Engineer: The target is a bacterial type II toxin-antitoxin system HicA family toxin: MRMPRDISGSELTKLLNKFGYVSIRQTGSHIRLTTQQNGEHSITIPYHNPLRVGTLSAILADVANHLGFTKDELMRKLFEE

The starting antibody Fv, numbered sequentially along each chain: VH: QVQLVQSGAEVKKPGASVKVSCKASGYTSIDYAMHWVRQAPGQGLEWMGYIFPDIAAFKYNEKFRGKATMTSDTSASTAYMELSSLRSDDTAVYYCARVDVEKRPAEYWGQGTTVTVSS VL: DIVMTQSPSTLSASVGDRVTITCKASQDIRSFLAWYQQKPGKAPKLLISDASTLQSGVPSRFSGSGSGTEFTLTISSLQPDDFATYFCQQILRTPYTFGQGTKLEIK

Predicted starting complex, target first:
Amino acid sequence: MRMPRDISGSELTKLLNKFGYVSIRQTGSHIRLTTQQNGEHSITIPYHNPLRVGTLSAILADVANHLGFTKDELMRKLFEE
Amino acid sequence: QVQLVQSGAEVKKPGASVKVSCKASGYTSIDYAMHWVRQAPGQGLEWMGYIFPDIAAFKYNEKFRGKATMTSDTSASTAYMELSSLRSDDTAVYYCARVDVEKRPAEYWGQGTTVTVSS
Amino acid sequence: DIVMTQSPSTLSASVGDRVTITCKASQDIRSFLAWYQQKPGKAPKLLISDASTLQSGVPSRFSGSGSGTEFTLTISSLQPDDFATYFCQQILRTPYTFGQGTKLEIK
């Protein structure tokens, strides 16, 4: 699956809610999300559009590593379902 | 080929801190995670965490939260791990290991850095 | 955390023997398991990825099998260079835990 090129931090935040990620604070250009699914995990996302491909890739890899998916599996669950 | 060269052995007193470096050379991709693994004398391997150097995204094994701090300097192709408030049971060999492809085991390992904490 | 348990902890064997080392996961890890070899004073060396895929340059006498919660590393005909400590590691989800190791000694 190819990486989306025009997704914003705010759009990604909405998609990650599927796995229990909710905002706990926003500071200027960044938003901090936390989940309790599969244990506590927090991430910080640049909020403004669009996310650089490398940044998006690393965020998705970190989330997938926490949840027990490959990055490709997570992308399918977020962007195709 | 990727080589990972770590800083030299350290002897420290309890309460001090130490910063271990791991420099990558040869072919390096920008899309990798640097992992840290420790091995106490005569013991097995423990995964400490990883860092994605370009964006400073990281994950710690909760056992080492507050003990270890991982950072990177992408301009120097170097990852760092600082251990704070050292105790004698922090005595170990600390390895860096590089993972270039998501969900792959570590193919490239540094030579290890021995940290000895004694009074 | 996913607990990885290896057996045996120590294995004595002779050159030419067939040896088998077992790794059990406390949870289903699909095929996300690696095997490493470590010699004294050296960094671990990757032998097997994805439970059964030999790393480039690893002799064909090494093989891995299993999925889910039970995995094995087999050396079909032990060579002098194979006396070392072997670790499994799960890489399904963080923390990426290792087994406690199996020391393979010359008999």

Analyst: Every structure and binding outcome here is computed, not measured.

Engineer: In the first round, does light-chain R93K improve recognition of the target?

Analyst: No, predicted recognition worsens, so the starting design remains the parent sequence. In CDR-L3, Arg93 hydrogen-bonds to target Asn38 and rests against both it and Gly68. Lysine keeps the charge and the Asn38 contacts but loses the Gly68 packing, though that alone may not explain the drop.

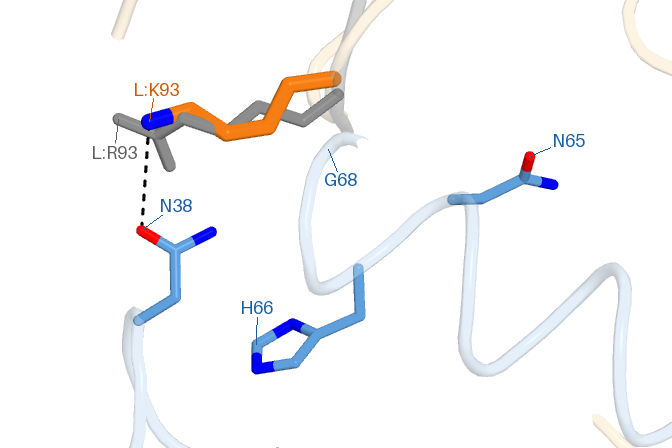
Light-chain R93K, with the old side chain gray, the new one orange, and target Asn38, Asn65, His66 and Gly68 blue. Each close-up shows one of several predicted models, with close polar atoms joined by dashes; a bond that most other predictions lack is treated as absent in the text.

Engineer: What's the verdict on light-chain T94H?

Analyst: Unfavourable, with much weaker predicted binding. Thr94 in CDR-L3 lies against target Asn65, and their backbones share a hydrogen bond. With histidine, the antibody cannot be placed reliably on the target. The ring may be too bulky for such a close approach.

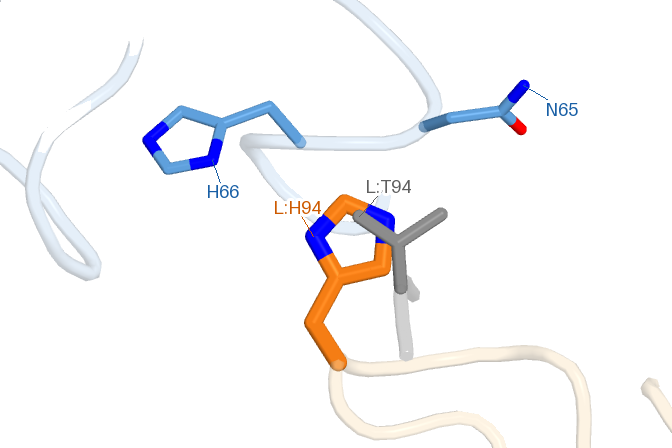
Light-chain T94H beside target Asn65 and His66.

Engineer: Were the binder to carry light-chain F32H, how would it fare?

Analyst: Likely far worse than the parent sequence. Phe32 in CDR-L1 leans on target Thr70, and the variant has no dependable bound arrangement. Histidine is also a flat ring, so I infer that this spot prefers a larger, less polar one.

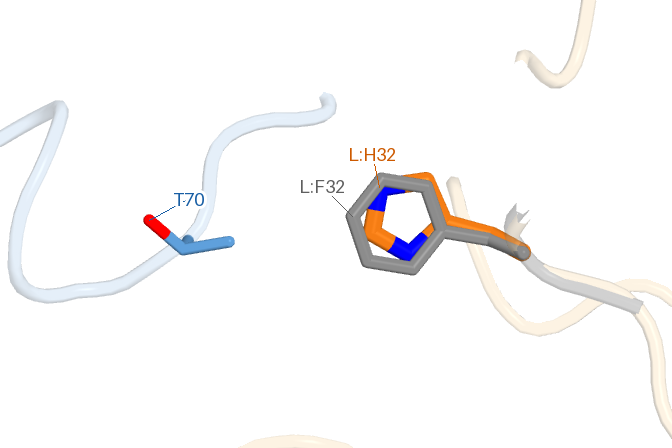
Light-chain F32H laid onto the parent sequence's pose, with target Thr70.

Engineer: Does heavy-chain K103S confer better recognition?

Analyst: No, modelled recognition worsens sharply. Lys103 in CDR-H3 only grazes target Ala64, Asn65, Phe69 and Thr70, yet serine leaves the docking uncertain. Such faint contacts don't explain so large a loss; lysine's charge or its influence on loop shape might matter.

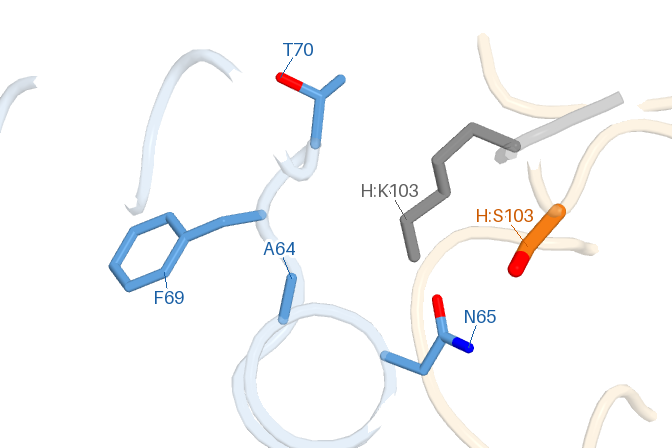
Heavy-chain K103S laid onto the parent sequence's pose, with target Ala64, Asn65, Phe69 and Thr70.

Engineer: What's the verdict on light-chain R93Q?

Analyst: Neutral. Predicted binding is about the same, and the edit isn't kept. Arginine's hydrogen bond and packing give way to glancing contacts with target Asn38 and the stretch from Asn65 to Gly68. Since glutamine does better than lysine, neither positive charge nor those firmer contacts appear essential.

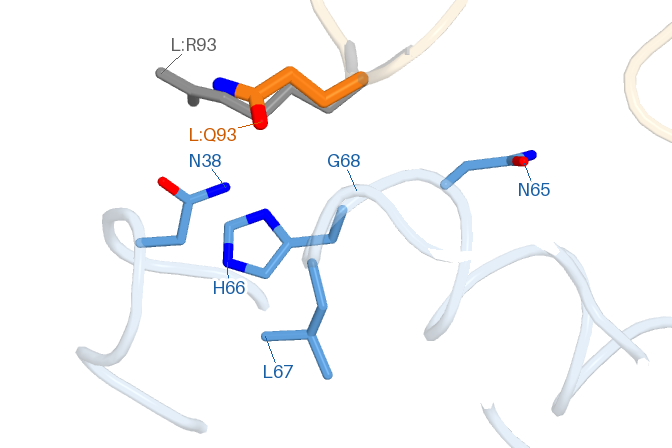
Light-chain R93Q with target Asn38, Asn65, His66, Leu67 and Gly68.

Engineer: How would the binder fare with heavy-chain D54L?

Analyst: Likely far better, and this variant becomes the parent sequence. Asp54 in CDR-H2 has no stable target contact, and leucine merely brushes target Ala58, but the antibody shifts. Heavy-chain Ile55 gains packing against target Ile43 and a backbone-to-backbone hydrogen bond with Thr44, both in a strand. Heavy-chain Tyr50 trades its contacts with target Asn65 for a hydrogen bond to His41, while heavy-chain Phe52 leaves target Ala61.

Removing a carboxylate, which is costly to shield from water, plausibly lets the loop settle against that strand. The gain seems to come mostly through the neighbours.

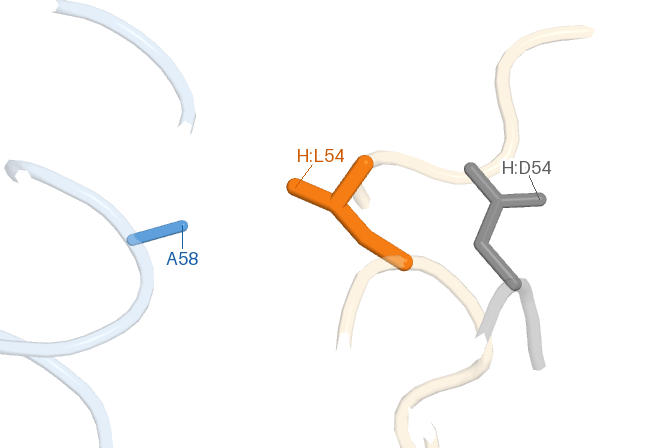
Heavy-chain D54L near target Ala58, with the previous binder laid onto the new pose.

Engineer: On that background, does heavy-chain A56Q improve recognition?

Analyst: No; predicted recognition is essentially unaffected, so alanine stays. This CDR-H2 residue hydrogen-bonds to target Arg32 through its backbone, which glutamine can do too. The longer side chain also reaches target Thr44, without evident benefit.

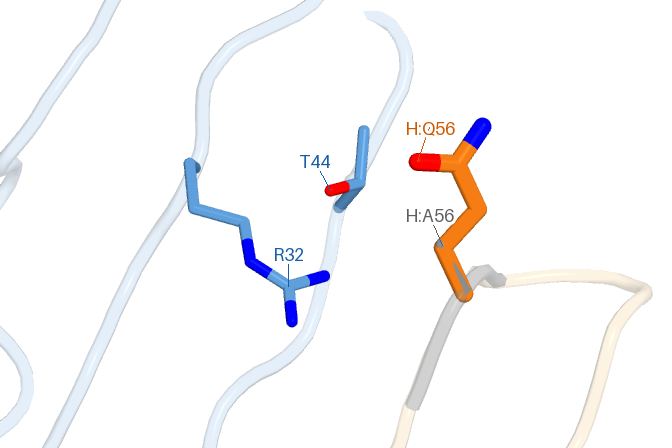
Heavy-chain A56Q with target Arg32 and Thr44.

Engineer: What's the verdict on heavy-chain M34I?

Analyst: Neutral, with computed binding about unchanged. Neither hydrophobic side chain makes lasting contact with the target from this CDR-H1 position. The parent sequence keeps methionine.

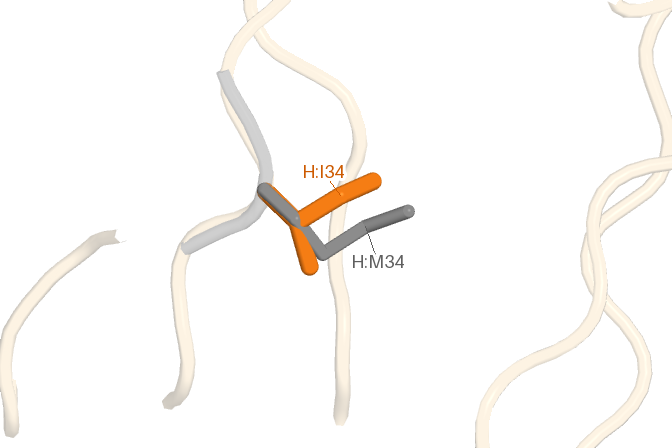
Heavy-chain M34I, with no target residue near enough to draw.

Engineer: Were the binder to carry heavy-chain F52M, how would it compare?

Analyst: Likely worse than the parent sequence. Phe52 in CDR-H2 sits against Ala58 and Asp62 on a target helix, whereas methionine meets Ala61 and Asp62. Heavy-chain Tyr50 returns to target Asn65, losing its His41 bond and Asp62 packing. Heavy-chain Leu54 picks up target Gly54, and heavy-chain Ile55 loses target Ile43. The rearrangement around the tyrosine may be what costs most.

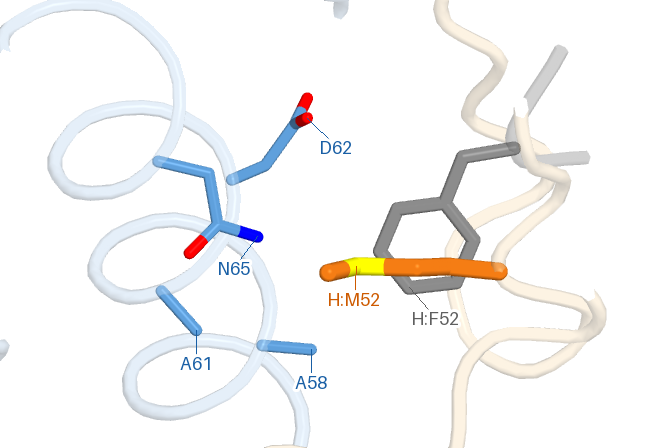
Heavy-chain F52M with target Ala58, Ala61, Asp62 and Asn65.

Engineer: Does light-chain R30Y give improved recognition?

Analyst: No, recognition is predicted to fall steeply. Arg30 in CDR-L1 forms a salt bridge with target Glu73, and the variant yields no trustworthy complex. Uncharged tyrosine cannot replace that ion pair, which probably accounts for the loss.

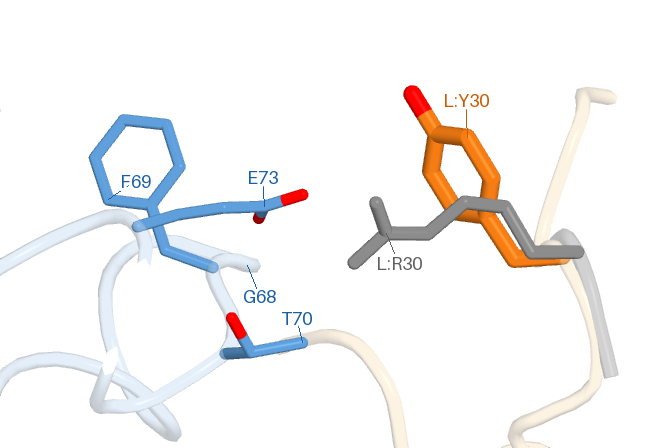
Light-chain R30Y laid onto the parent sequence's pose, with target Gly68, Phe69, Thr70 and Glu73.

Engineer: What's the verdict on heavy-chain F52N?

Analyst: Neutral. Expected binding is about level, and phenylalanine stays. Asparagine gives up the ring's packing on target Ala58 and Asp62, only skimming the latter. Meanwhile heavy-chain Ile55 exchanges target Ile43 for Ala58, perhaps compensating. An aromatic ring is apparently dispensable here.

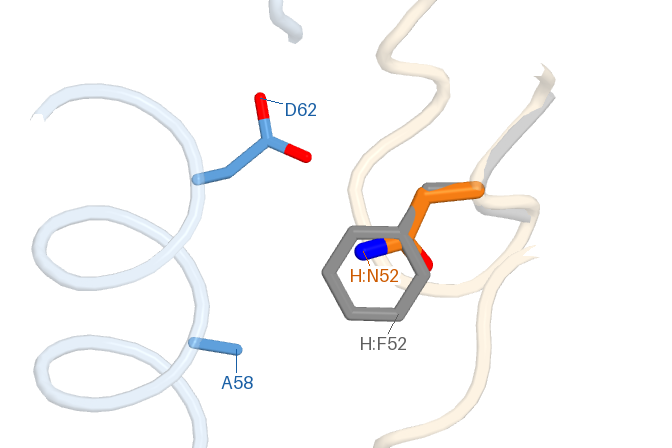
Heavy-chain F52N with target Ala58 and Asp62.

Engineer: How would heavy-chain I55Q fare against the target?

Analyst: Likely far worse than the parent sequence. Besides its backbone bond to target Thr44, this isoleucine nestles between Ile43 on the target's strand and Ile59 and Asp62 on its helix. With glutamine, no binding mode is convincing. A polar amide presumably suits this largely greasy site poorly.

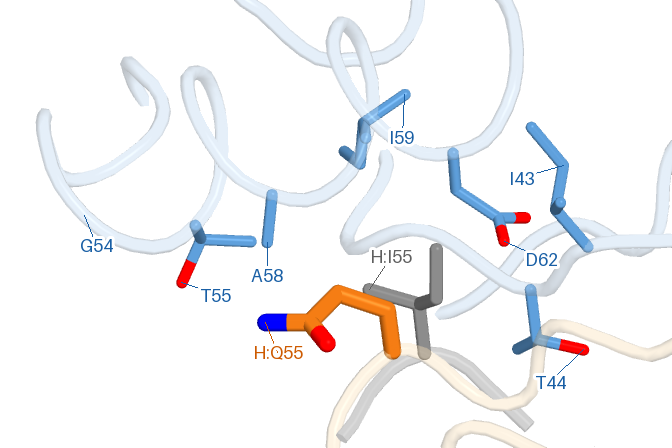
Heavy-chain I55Q laid onto the parent sequence's pose, with target residues including Ile43, Thr44, Ile59 and Asp62.

Engineer: Does heavy-chain F52Y improve recognition?

Analyst: No; modelled recognition is much the same, and the edit isn't carried forward. Tyrosine covers target Ala58 and Asp62 as phenylalanine does, and its hydroxyl adds no bond to the target. Heavy-chain Ile55 again swaps target Ile43 for Ala58 at no apparent cost.

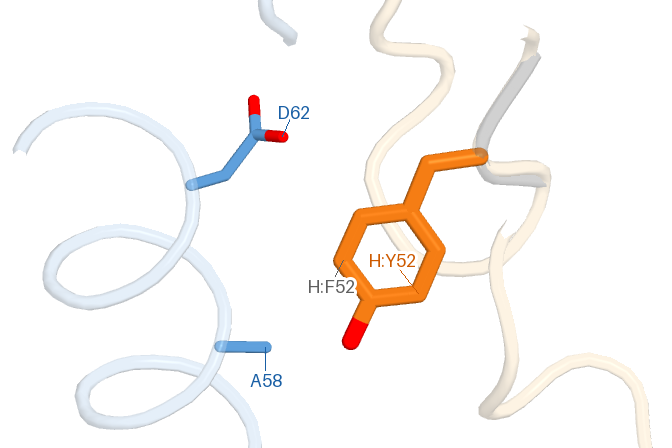
Heavy-chain F52Y with target Ala58 and Asp62.

Engineer: What's the verdict on heavy-chain I55W?

Analyst: Unfavourable, with far weaker computed binding. Isoleucine's fit against target Ile43, Ile59 and Asp62 gives way to an uncertain placement. Hydrophobicity alone seems insufficient, as the indole is probably too large for the space between strand and helix.

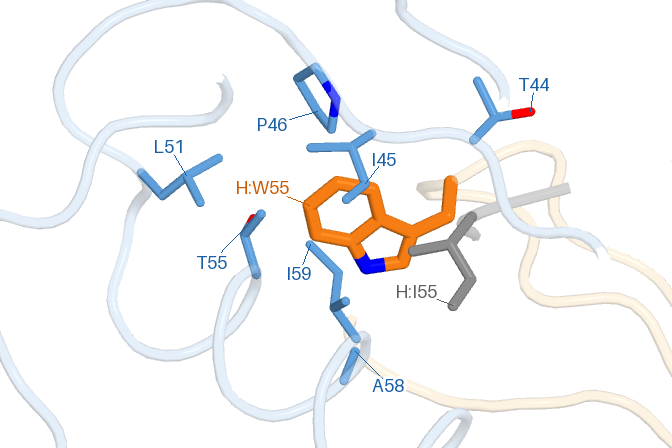
Heavy-chain I55W with target residues including Thr44, Ile45, Thr55 and Ile59.

Engineer: Were the binder to carry heavy-chain Y50N, how would it do?

Analyst: Likely much worse than the parent sequence. Tyr50 in CDR-H2 hydrogen-bonds to target His41 and Asp62 and presses against the latter. The variant has no reliable docking. Asparagine can form hydrogen bonds, but presumably lacks the reach to span those partners.

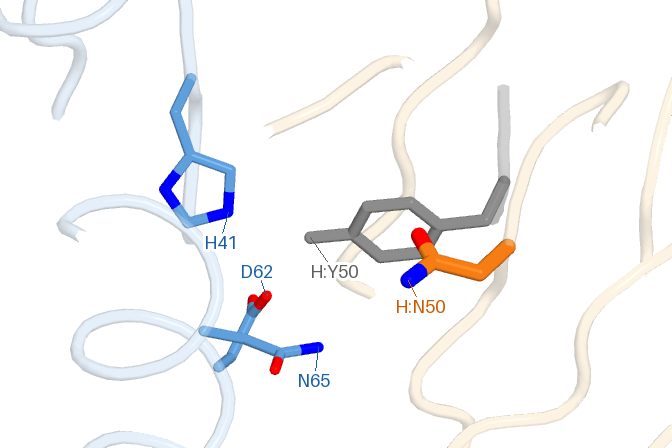
Heavy-chain Y50N with target His41, Asp62 and Asn65.

Engineer: Does heavy-chain I55L confer improved recognition?

Analyst: No; predicted recognition holds about steady, so isoleucine remains. Leucine preserves the packing against target Ile43, Ile59 and Asp62 and the backbone bond with Thr44. Alongside the glutamine and tryptophan rounds, this suggests a need for a medium-sized aliphatic side chain, with either branching pattern acceptable.

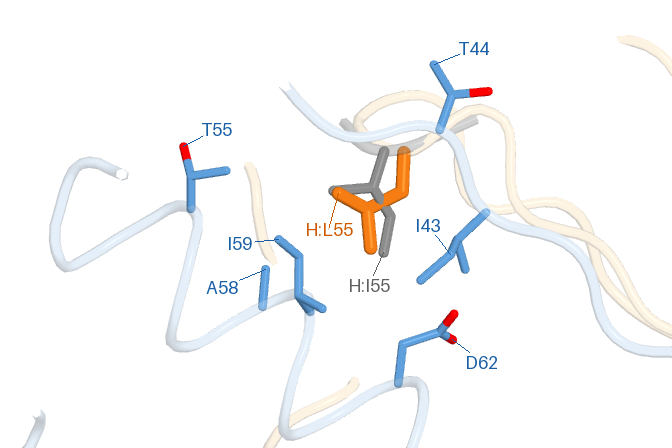
Heavy-chain I55L with target residues including Ile43, Thr44, Ile59 and Asp62.

Engineer: What's the verdict on heavy-chain F58Y?

Analyst: Neutral. Modelled binding is about unchanged, and the parent sequence stands. Either residue at this CDR-H2 position pairs its backbone with that of target Ser42, a bond that an extra side-chain hydroxyl need not disturb.

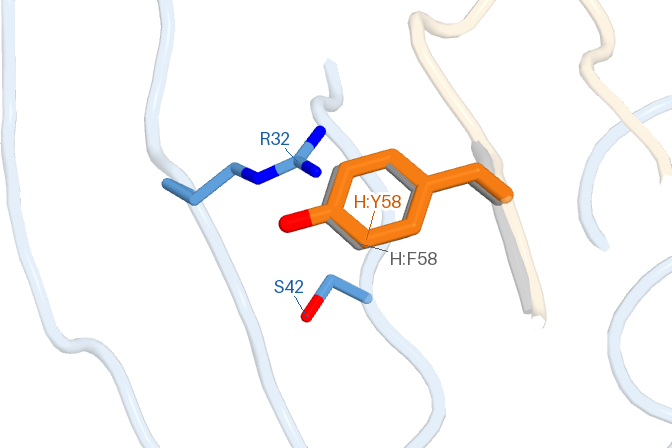
Heavy-chain F58Y with target Arg32 and Ser42.

Engineer: How would the binder fare with heavy-chain S29F?

Analyst: Likely better than the parent sequence, and the edit is kept. Neither serine nor phenylalanine steadily touches the target from this CDR-H1 position, and light-chain Arg93 loses its hydrogen bond to target Asn38. The contacts don't explain the gain. The ring might support the loop from within, but that is conjecture.

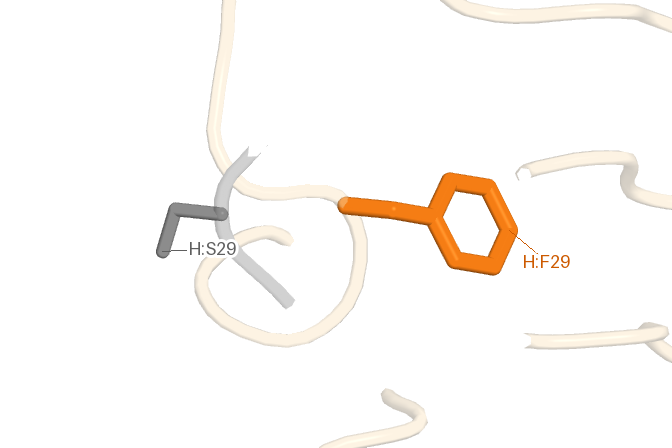
Heavy-chain S29F, with no target residue near enough to draw.

Engineer: Which design comes out best overall?

Analyst: The one carrying heavy-chain D54L and S29F, predicted to bind far better than the start: VH: QVQLVQSGAEVKKPGASVKVSCKASGYTFIDYAMHWVRQAPGQGLEWMGYIFPLIAAFKYNEKFRGKATMTSDTSASTAYMELSSLRSDDTAVYYCARVDVEKRPAEYWGQGTTVTVSS VL: DIVMTQSPSTLSASVGDRVTITCKASQDIRSFLAWYQQKPGKAPKLLISDASTLQSGVPSRFSGSGSGTEFTLTISSLQPDDFATYFCQQILRTPYTFGQGTKLEIK

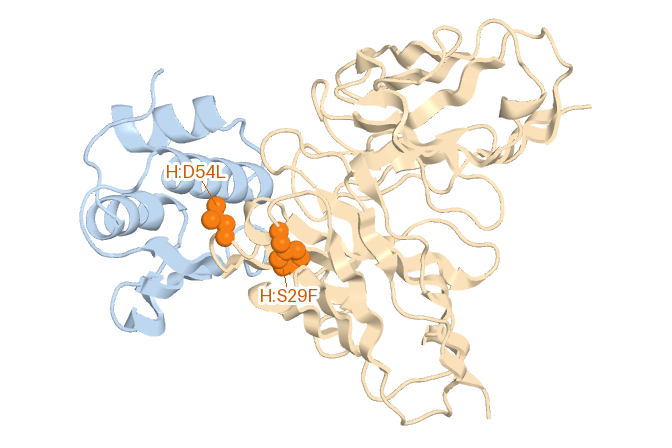
The whole final complex, with the target pale blue, the binder pale orange, and heavy-chain Phe29 and Leu54 as orange spheres.

Engineer: What does this target want from a binder?

Analyst: The predictions favour a CDR-H2 seated across the target's strand and helix. On the heavy chain, that means leucine over aspartate at 54, isoleucine or leucine at 55, and Tyr50 bridging target His41 and Asp62. The backbones of heavy-chain 55, 56 and 58 bond to target Thr44, Arg32 and Ser42 respectively. Heavy-chain 52 accepts phenylalanine, tyrosine or asparagine. Heavy-chain Phe29 and Lys103 are both preferred to serine, despite little or no direct contact.

On the light chain, they favour positively charged Arg30 opposite target Glu73, nonpolar Phe32 against target Thr70, and compact Thr94 beside target Asn65. The final model also has salt bridges from heavy-chain Arg65 and Glu102 to target Glu40 and Lys71, and hydrogen bonds from heavy-chain Arg104 to target Asn65 and Phe69, though no round tests these.

The predictions argue against a polar or oversized residue at heavy-chain 55, a short one at 50, and methionine at 52. On the light chain, they disfavour tyrosine at 30, lysine at 93, and histidine at 32 or 94.